Side-chain swaps in a nanobody designed against a bacterial Mrr domain protein

The starting design was a nanobody of 118 residues, modelled with its CDR2, CDR3 and part of its framework lying across a largely helical face of the target, a bacterial type IV restriction endonuclease Mrr domain-containing protein (possibly one domain of it). All structures and outcomes described here were computed, with each predicted complex judged at its interface, and none was measured.

Target sequence: MPELNDWDVPYSVIQFFCRALGGHDKVDSYNRIKDILFIITLKNGKVIKVLLVNEYALGLAAVLRARKEFHEAEYIVTGGNWNGYTPEAKDYGTKNSIGIFNVGEFFGALNWTDPKKYYKKNKHGDPVYSYKSA

Starting nanobody, numbered sequentially along the chain: QVQLVESGGGLVQPGGSLRLSCVASGFISDNDIINWFRQAPGKEREFVAGVIIAFDSTYYADSVKGRFTVSRDDAKNTVYLQMNSLKPEDTGVYYCKRFSIETLEKLWGQGTQVTVSS

A model of the two together, with the target as the first chain:
């Protein structure tokens, strides 16, 4: 099996993300570079840069590594079912203007004027985050 | 061969509730993304809410968050949009859309009218 990235992101995760992006009504086009970095052009002309990872619990160490290796990434999105992030990783992203999401949240975020401010709400209006323990 | 039919629209007063249904003639696959859109007269169609079936992950436009809820009944091949605390600006034709991750096919329903008026 060829080695396509140093993050062990499986092709099935990448393929799902690519196909889902192609069907998103706010997405005009995308280019995938370095296997897991996505340059997404939105229909409003905005261009965003997204790193796709596959961490069950995307932690602060992984976010710091992502910033070092993919400094242009404005979003770090963890794919796969039921994946999420630690509170520390999310807090770091908020403080540094980096969107930290799982795939479902990222899809929701693209429908907002400022995707980095996106959060899910429960039926009572409270924020819900995809927190996981490392 | 799959068809989508929306229902449950109607006339309701501000503050009221409606529940829309999107029924698929085939089954809803784990490879589907189901979205609700709406279009008011003279305006562009806008996103309202959606679900990624594989992740059971729901998401909402900022204008409807906290008021609308997407749910589904897989046995009936139906996705619902529960709309609470309705406002006049929610008036429009509501459409459901199915996107298949597997086939890349996009399918729209015919729409159902929702009117929020005194």
């Amino acid at each position: 099996m060829p080695e396509l990235n140093d993050w062990d992101v499986p092709y099935s995760v990448i393929q799902f993300f690519c196909r889902a992006l192609g069907g998103h009504d706010k997405v005009d086009s995308y280019n995938r570079i370095k296997d897991i970095l996505f340059i997404i052009t939105l229909k409003n002309g905005k261009v965003i840069k997204v790193l796709l990872v596959n961490e069950y619990a995307l932690g602060l160490a992984a976010v710091l590594r992502a910033r070092k290796e993919f400094h242009e990434a404005e979003y770090i999105v963890t794919g796969g079912n039921w994946n999420g992030y630690t509170p520390e990783a999310k807090d770091y992203g908020t403080k540094n203007s980096i969107g930290i999401f799982n795939v479902g949240e990222f899809f929701g975020a693209l429908n907002w004027t400022d995707p980095k401010k996106y959060y899910k709400k429960n039926k009572h209006g409270d924020p819900v985050y995809s927190y996981k323990s490392a | 061969q799959v068809q989508l039919v929306e229902s449950g629209g109607g006339l309701v007063q501000p503050g009221g509730s409606l529940r829309l249904s999107c029924v698929a003639s085939g089954f809803i696959s784990d490879n589907d993304i189901i979205n609700w859109f709406r279009q008011a007269p003279g305006k562009e169609r806008e996103f309202v809410a959606g679900v990624i079936i594989a992740f059971d992950s729901t998401y909402y436009a900022d204008s409807v968050k906290g008021r609308f809820t997407v749910s589904r009944d897989d046995a009936k091949n139906t996705v619902y949009l529960q709309m609470n605390s309705l406002k006049p600006e929610d008036t429009g034709v509501y459409y459901c859309k199915r996107f298949s991750i597997e086939t890349l096919e996009k399918l729209w329903g015919q729409g159902t009218q929702v009117t929020v008026s005194s």

In CDR2, F55 lay against target F16, G80, N81 and V103, while I52 and Y59 met the target helix at F107 and G108. In CDR3, I101 covered target F16, R19 and A20, and K97 formed a salt bridge with target D25. The framework residues Y60, D62 and K65 gathered around target W112. Each round made one swap in the parent sequence, meaning the best design so far.

The first round made S57D in CDR2, and predicted affinity fell sharply. The serine had only grazed target G104, E105 and K120, and the aspartate variant could not be placed reliably on the target. With both an acidic and a basic target residue nearby, those light contacts offered no clear explanation.

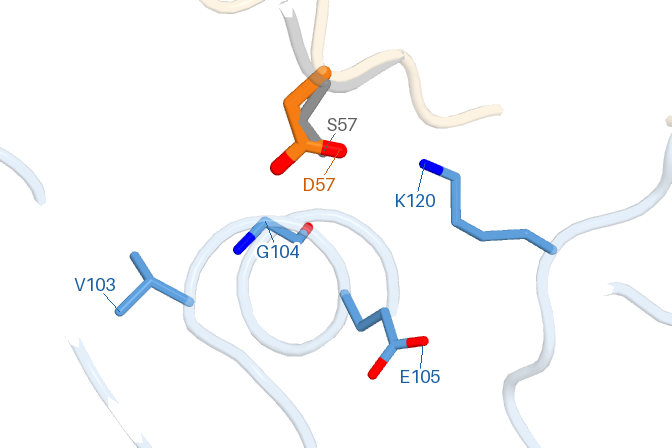
S57D laid onto the parent's pose near target V103, G104, E105 and K120, with the old side chain gray, the new one orange and target residues blue. Dashes in these pictures mark polar contacts in a single prediction; the text follows the consensus of the predictions, so the two can differ.

N35H, in CDR1, scored below the parent. The asparagine had brushed target D25, whereas the histidine made no consistent contact. Binder S57 gained a hydrogen bond to target K120, but I101 lost its packing against target R19 and A20. The larger ring may have disturbed the seating of CDR3.

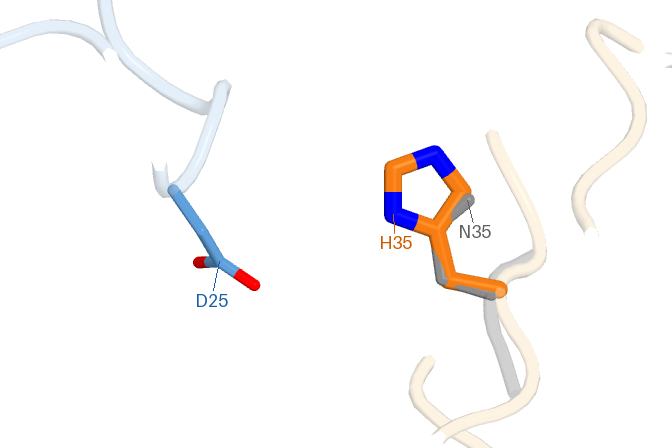
N35H beside target D25.

F55Y, in CDR2, was expected to enhance affinity. The tyrosine kept the ring's contacts with target F16, G80, N81 and V103 and added a hydrogen bond to the backbone of G80. Nearby, binder I52 gained contact with target F16 and V103, and T58 formed a hydrogen bond to target K120. The site appeared to suit a ring with a polar tip, able to cover the hydrophobic residues while reaching the loop backbone. Y55 was carried forward.

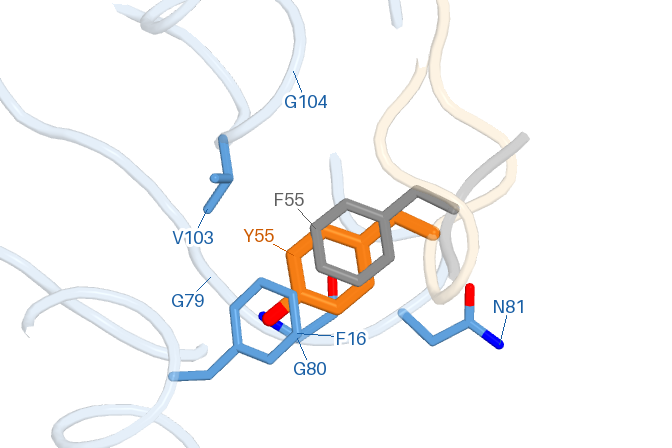
F55Y among target F16, G79, G80, N81, V103 and G104.

In the next round, I33L in CDR1 was predicted to be severely damaging. The isoleucine had rested against target A20, and the leucine variant had no dependable placement. The two side chains are alike in size and hydrophobicity but branch at different carbons, so shape probably mattered here.

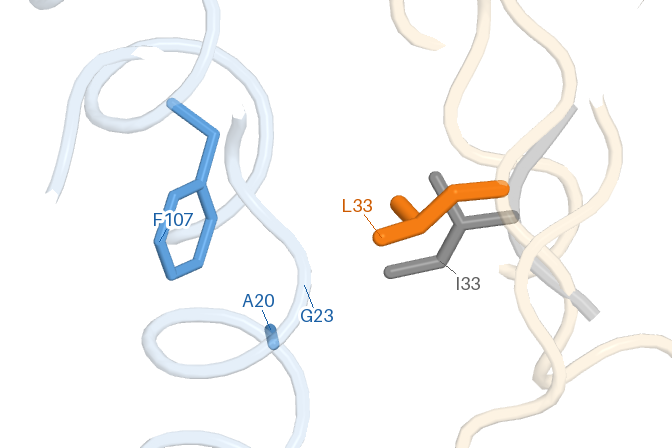
I33L near target A20, G23 and F107.

I33D, at the same position, also scored far below the parent. Again the model settled on no convincing complex. A carboxylate would be a poor partner for the methyl group of target A20, although the leucine result suggested that hydrophobicity alone was not enough. I33 stayed.

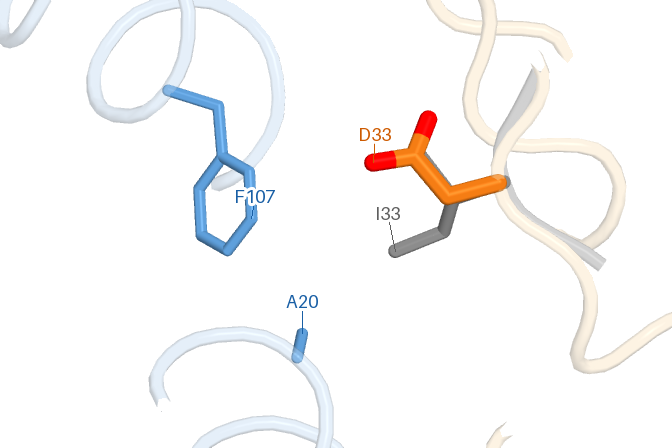
I33D laid onto the parent's pose near target A20 and F107.

With Y55D, predicted affinity dropped steeply. No reliable binding arrangement emerged. Aspartate is much shorter than tyrosine, so it presumably could not fill the space between target F16, V103 and the G80 loop, and it would bring a charge to a partly hydrophobic site.

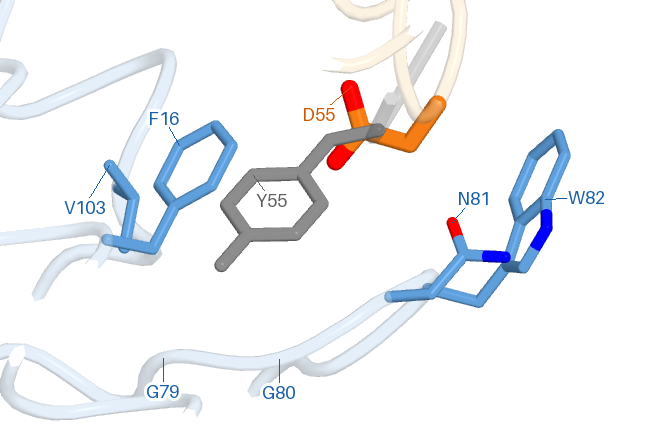
Y55D laid onto the parent's pose among target F16, G79, G80, N81, W82 and V103.

A54R, in CDR2, was predicted to be advantageous. Both the alanine and the arginine lay against target F16, and no new salt bridge or hydrogen bond appeared. Arginine's long chain and flat, charged end can cover an aromatic ring more fully than a methyl group can, but the contacts did not establish that as the cause. R54 joined Y55 in the parent sequence.

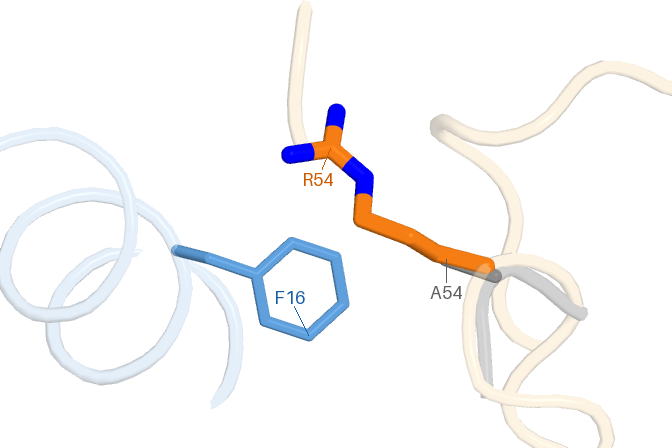
A54R beside target F16.

D56Y, also in CDR2, was predicted to be tolerated, scoring about level with the parent. The aspartate had no lasting contact with the target, and the tyrosine only skimmed target N81 and W82. A ring at this edge of the interface apparently buried too little surface to matter, and D56 was retained.

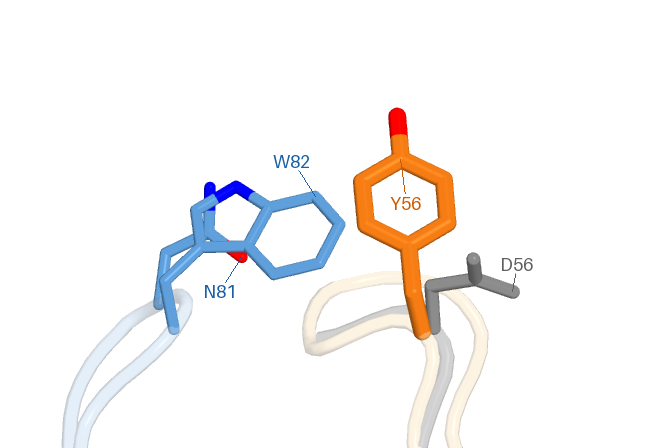
D56Y near target N81 and W82.

S57D was then tried in the parent carrying R54 and Y55, and predicted affinity rose. The serine had made only glancing contact with target N102, G104 and E105. The aspartate settled against G104 and formed a hydrogen bond to its backbone. Glycine leaves the backbone accessible, and amide groups near the start of a helix are good partners for a carboxylate.

The same swap had been very unfavorable in the first round, so its effect depended on the surrounding sequence. R54 might have offset the added charge, or Y55 might have positioned the loop, but no variant separated their contributions. D57 was carried forward.

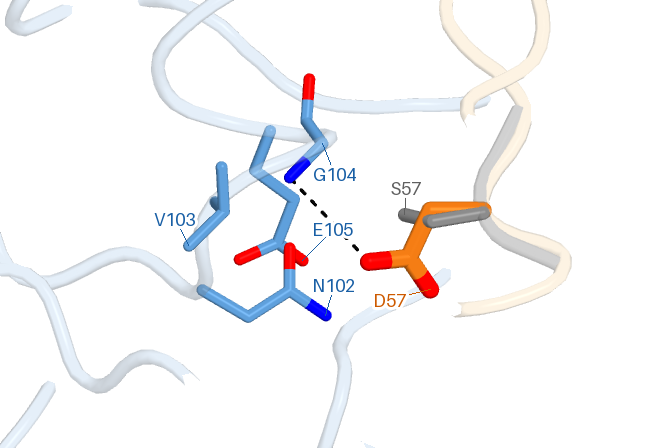
S57D beside target N102, V103, G104 and E105.

Y55D, repeated in this new parent, was expected to reduce affinity greatly. As before, removing the ring and its hydrogen bond to target G80 left the complex without a trustworthy model. Unlike the aspartate at position 57, this one was not rescued by the changes around it.

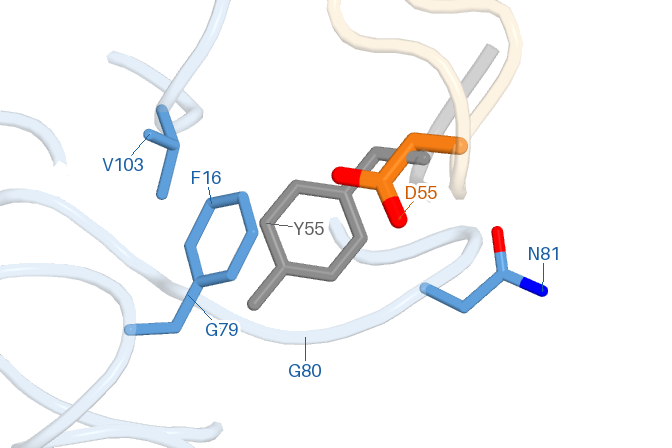
Y55D laid onto the parent's pose among target F16, G79, G80, N81 and V103.

The CDR2 swap Y59Q scored far below the parent. The tyrosine had by now spread across target G104, F107 and G108, and the glutamine variant could not be docked with confidence. Glycines on one face of a helix leave a flat patch that suits an aromatic ring, and a narrow, flexible, polar side chain would probably cover it poorly.

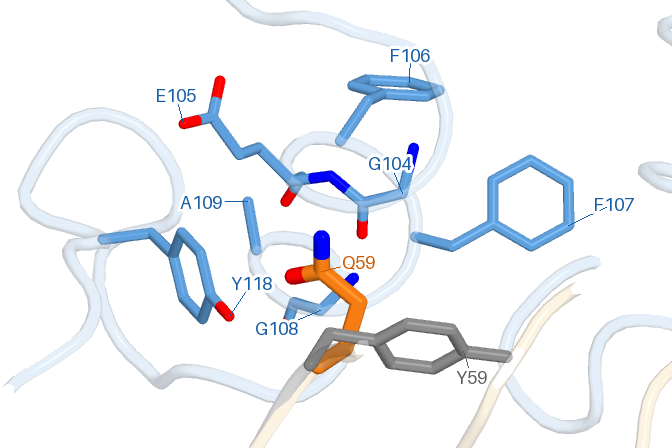
Y59Q laid onto the parent's pose near target G104, E105, F106, F107, G108, A109 and Y118.

R54M brought a large fall in predicted affinity. The arginine had lain against target F16, while the methionine variant found no well-defined position on the target. Length and hydrophobicity thus seemed insufficient. The positive charge may have mattered, either against the F16 ring or beside the binder's own D56 and D57. Alanine had supported a complex before D57 arrived, so any such need was probably specific to this background.

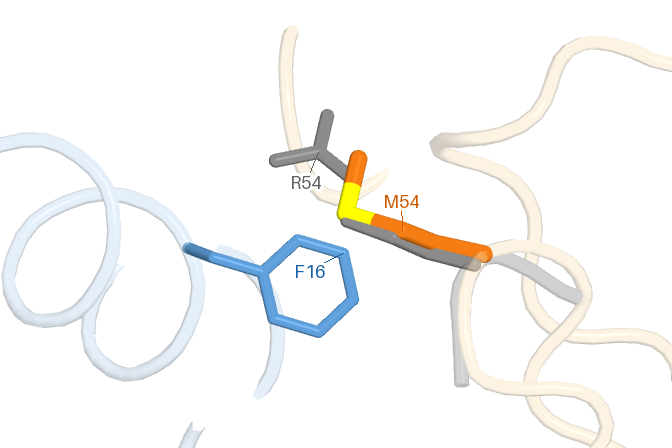
R54M laid onto the parent's pose beside target F16.

The reversion Y55F was predicted to be strongly damaging. The phenylalanine still met target F16, G80, N81 and V103, but the hydrogen bond to the G80 backbone was gone. Binder T58 lost a hydrogen bond to target K120, and Y59 lost contact with target G104 and F107. A new salt bridge between D57 and target K120 did not compensate. Together with the earlier F55Y round, this suggested that the hydroxyl helped hold much of CDR2 in place.

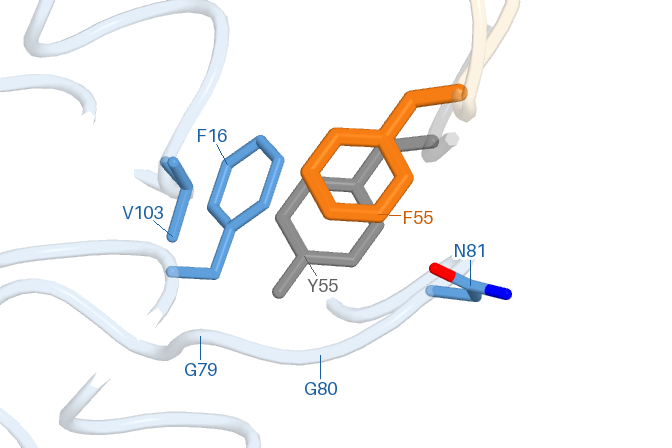
Y55F among target F16, G79, G80, N81 and V103.

For I52F, in CDR2, predicted affinity fell a long way. The isoleucine had fitted among target F16, V103 and F107; the phenylalanine kept F16 and F107 but exchanged V103 for A20. Binder I33 moved from target A20 to F107, and Y55 lost both its packing and its hydrogen bond at target G80. New contacts, from Y55 to target G104 and a hydrogen bond from R54 to target N81, did not make up the difference. The ring was probably too bulky and displaced its neighbors.

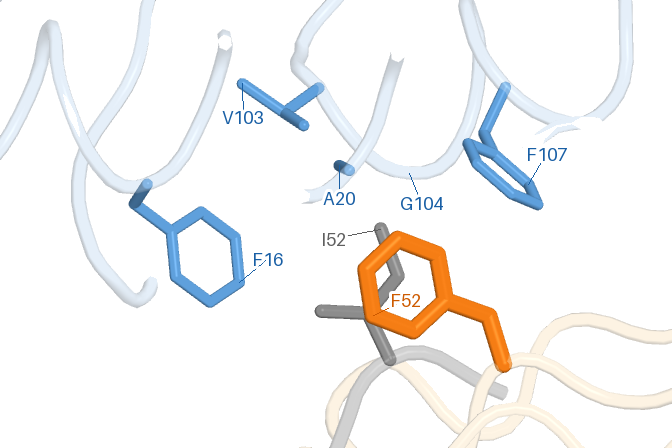
I52F among target F16, A20, V103, G104 and F107.

T58K, in CDR2, was expected to reduce affinity markedly. The threonine had hydrogen-bonded to target K120 through both its backbone and its side chain, whereas the lysine came only into faint contact with target Y118 and K120. The lost bonds, perhaps with repulsion between the two lysines, were the likely cause.

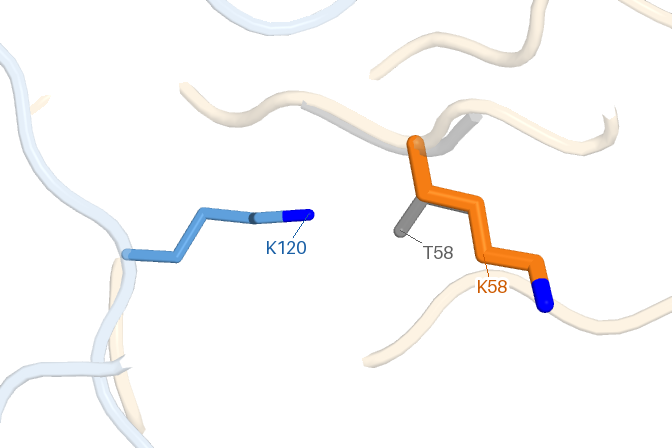
T58K beside target K120.

The best design overall therefore carried A54R, F55Y and S57D. It scored far above the starting design, and its interface was predicted with confidence.

Final nanobody: QVQLVESGGGLVQPGGSLRLSCVASGFISDNDIINWFRQAPGKEREFVAGVIIRYDDTYYADSVKGRFTVSRDDAKNTVYLQMNSLKPEDTGVYYCKRFSIETLEKLWGQGTQVTVSS

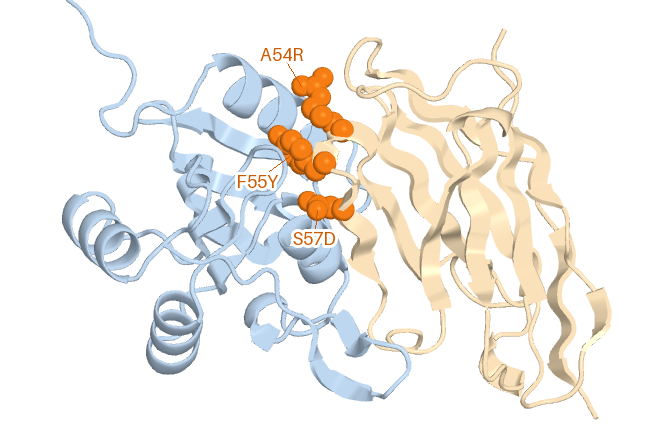
The whole final complex, with the target pale blue, the nanobody pale orange and the side chains changed by A54R, F55Y and S57D as orange spheres.

Against this target, the predictions favored a closely fitted CDR2 over the hydrophobic patch of target F16, V103 and F107. They favored a compact isoleucine at binder position 52, arginine at 54 against target F16, and tyrosine at 55 to pair ring packing with a hydrogen bond to target G80. Aspartate at 57 suited the backbone of target G104, but only with R54 and Y55 already present. Threonine was preferred at 58 for target K120, an aromatic ring at 59 for the glycine-rich helix face, and isoleucine at 33 for target A20. The CDR3 contacts with target R19, G23 and D25 and the framework contacts around target W112 persisted, though those binder residues were never varied.

The predictions argued against extra bulk at binder positions 35 and 52, leucine or aspartate at 33, methionine at 54, glutamine at 59, lysine at 58, and removal of either the ring or the hydroxyl at 55. Only the peripheral position 56 took a very different side chain with little predicted effect.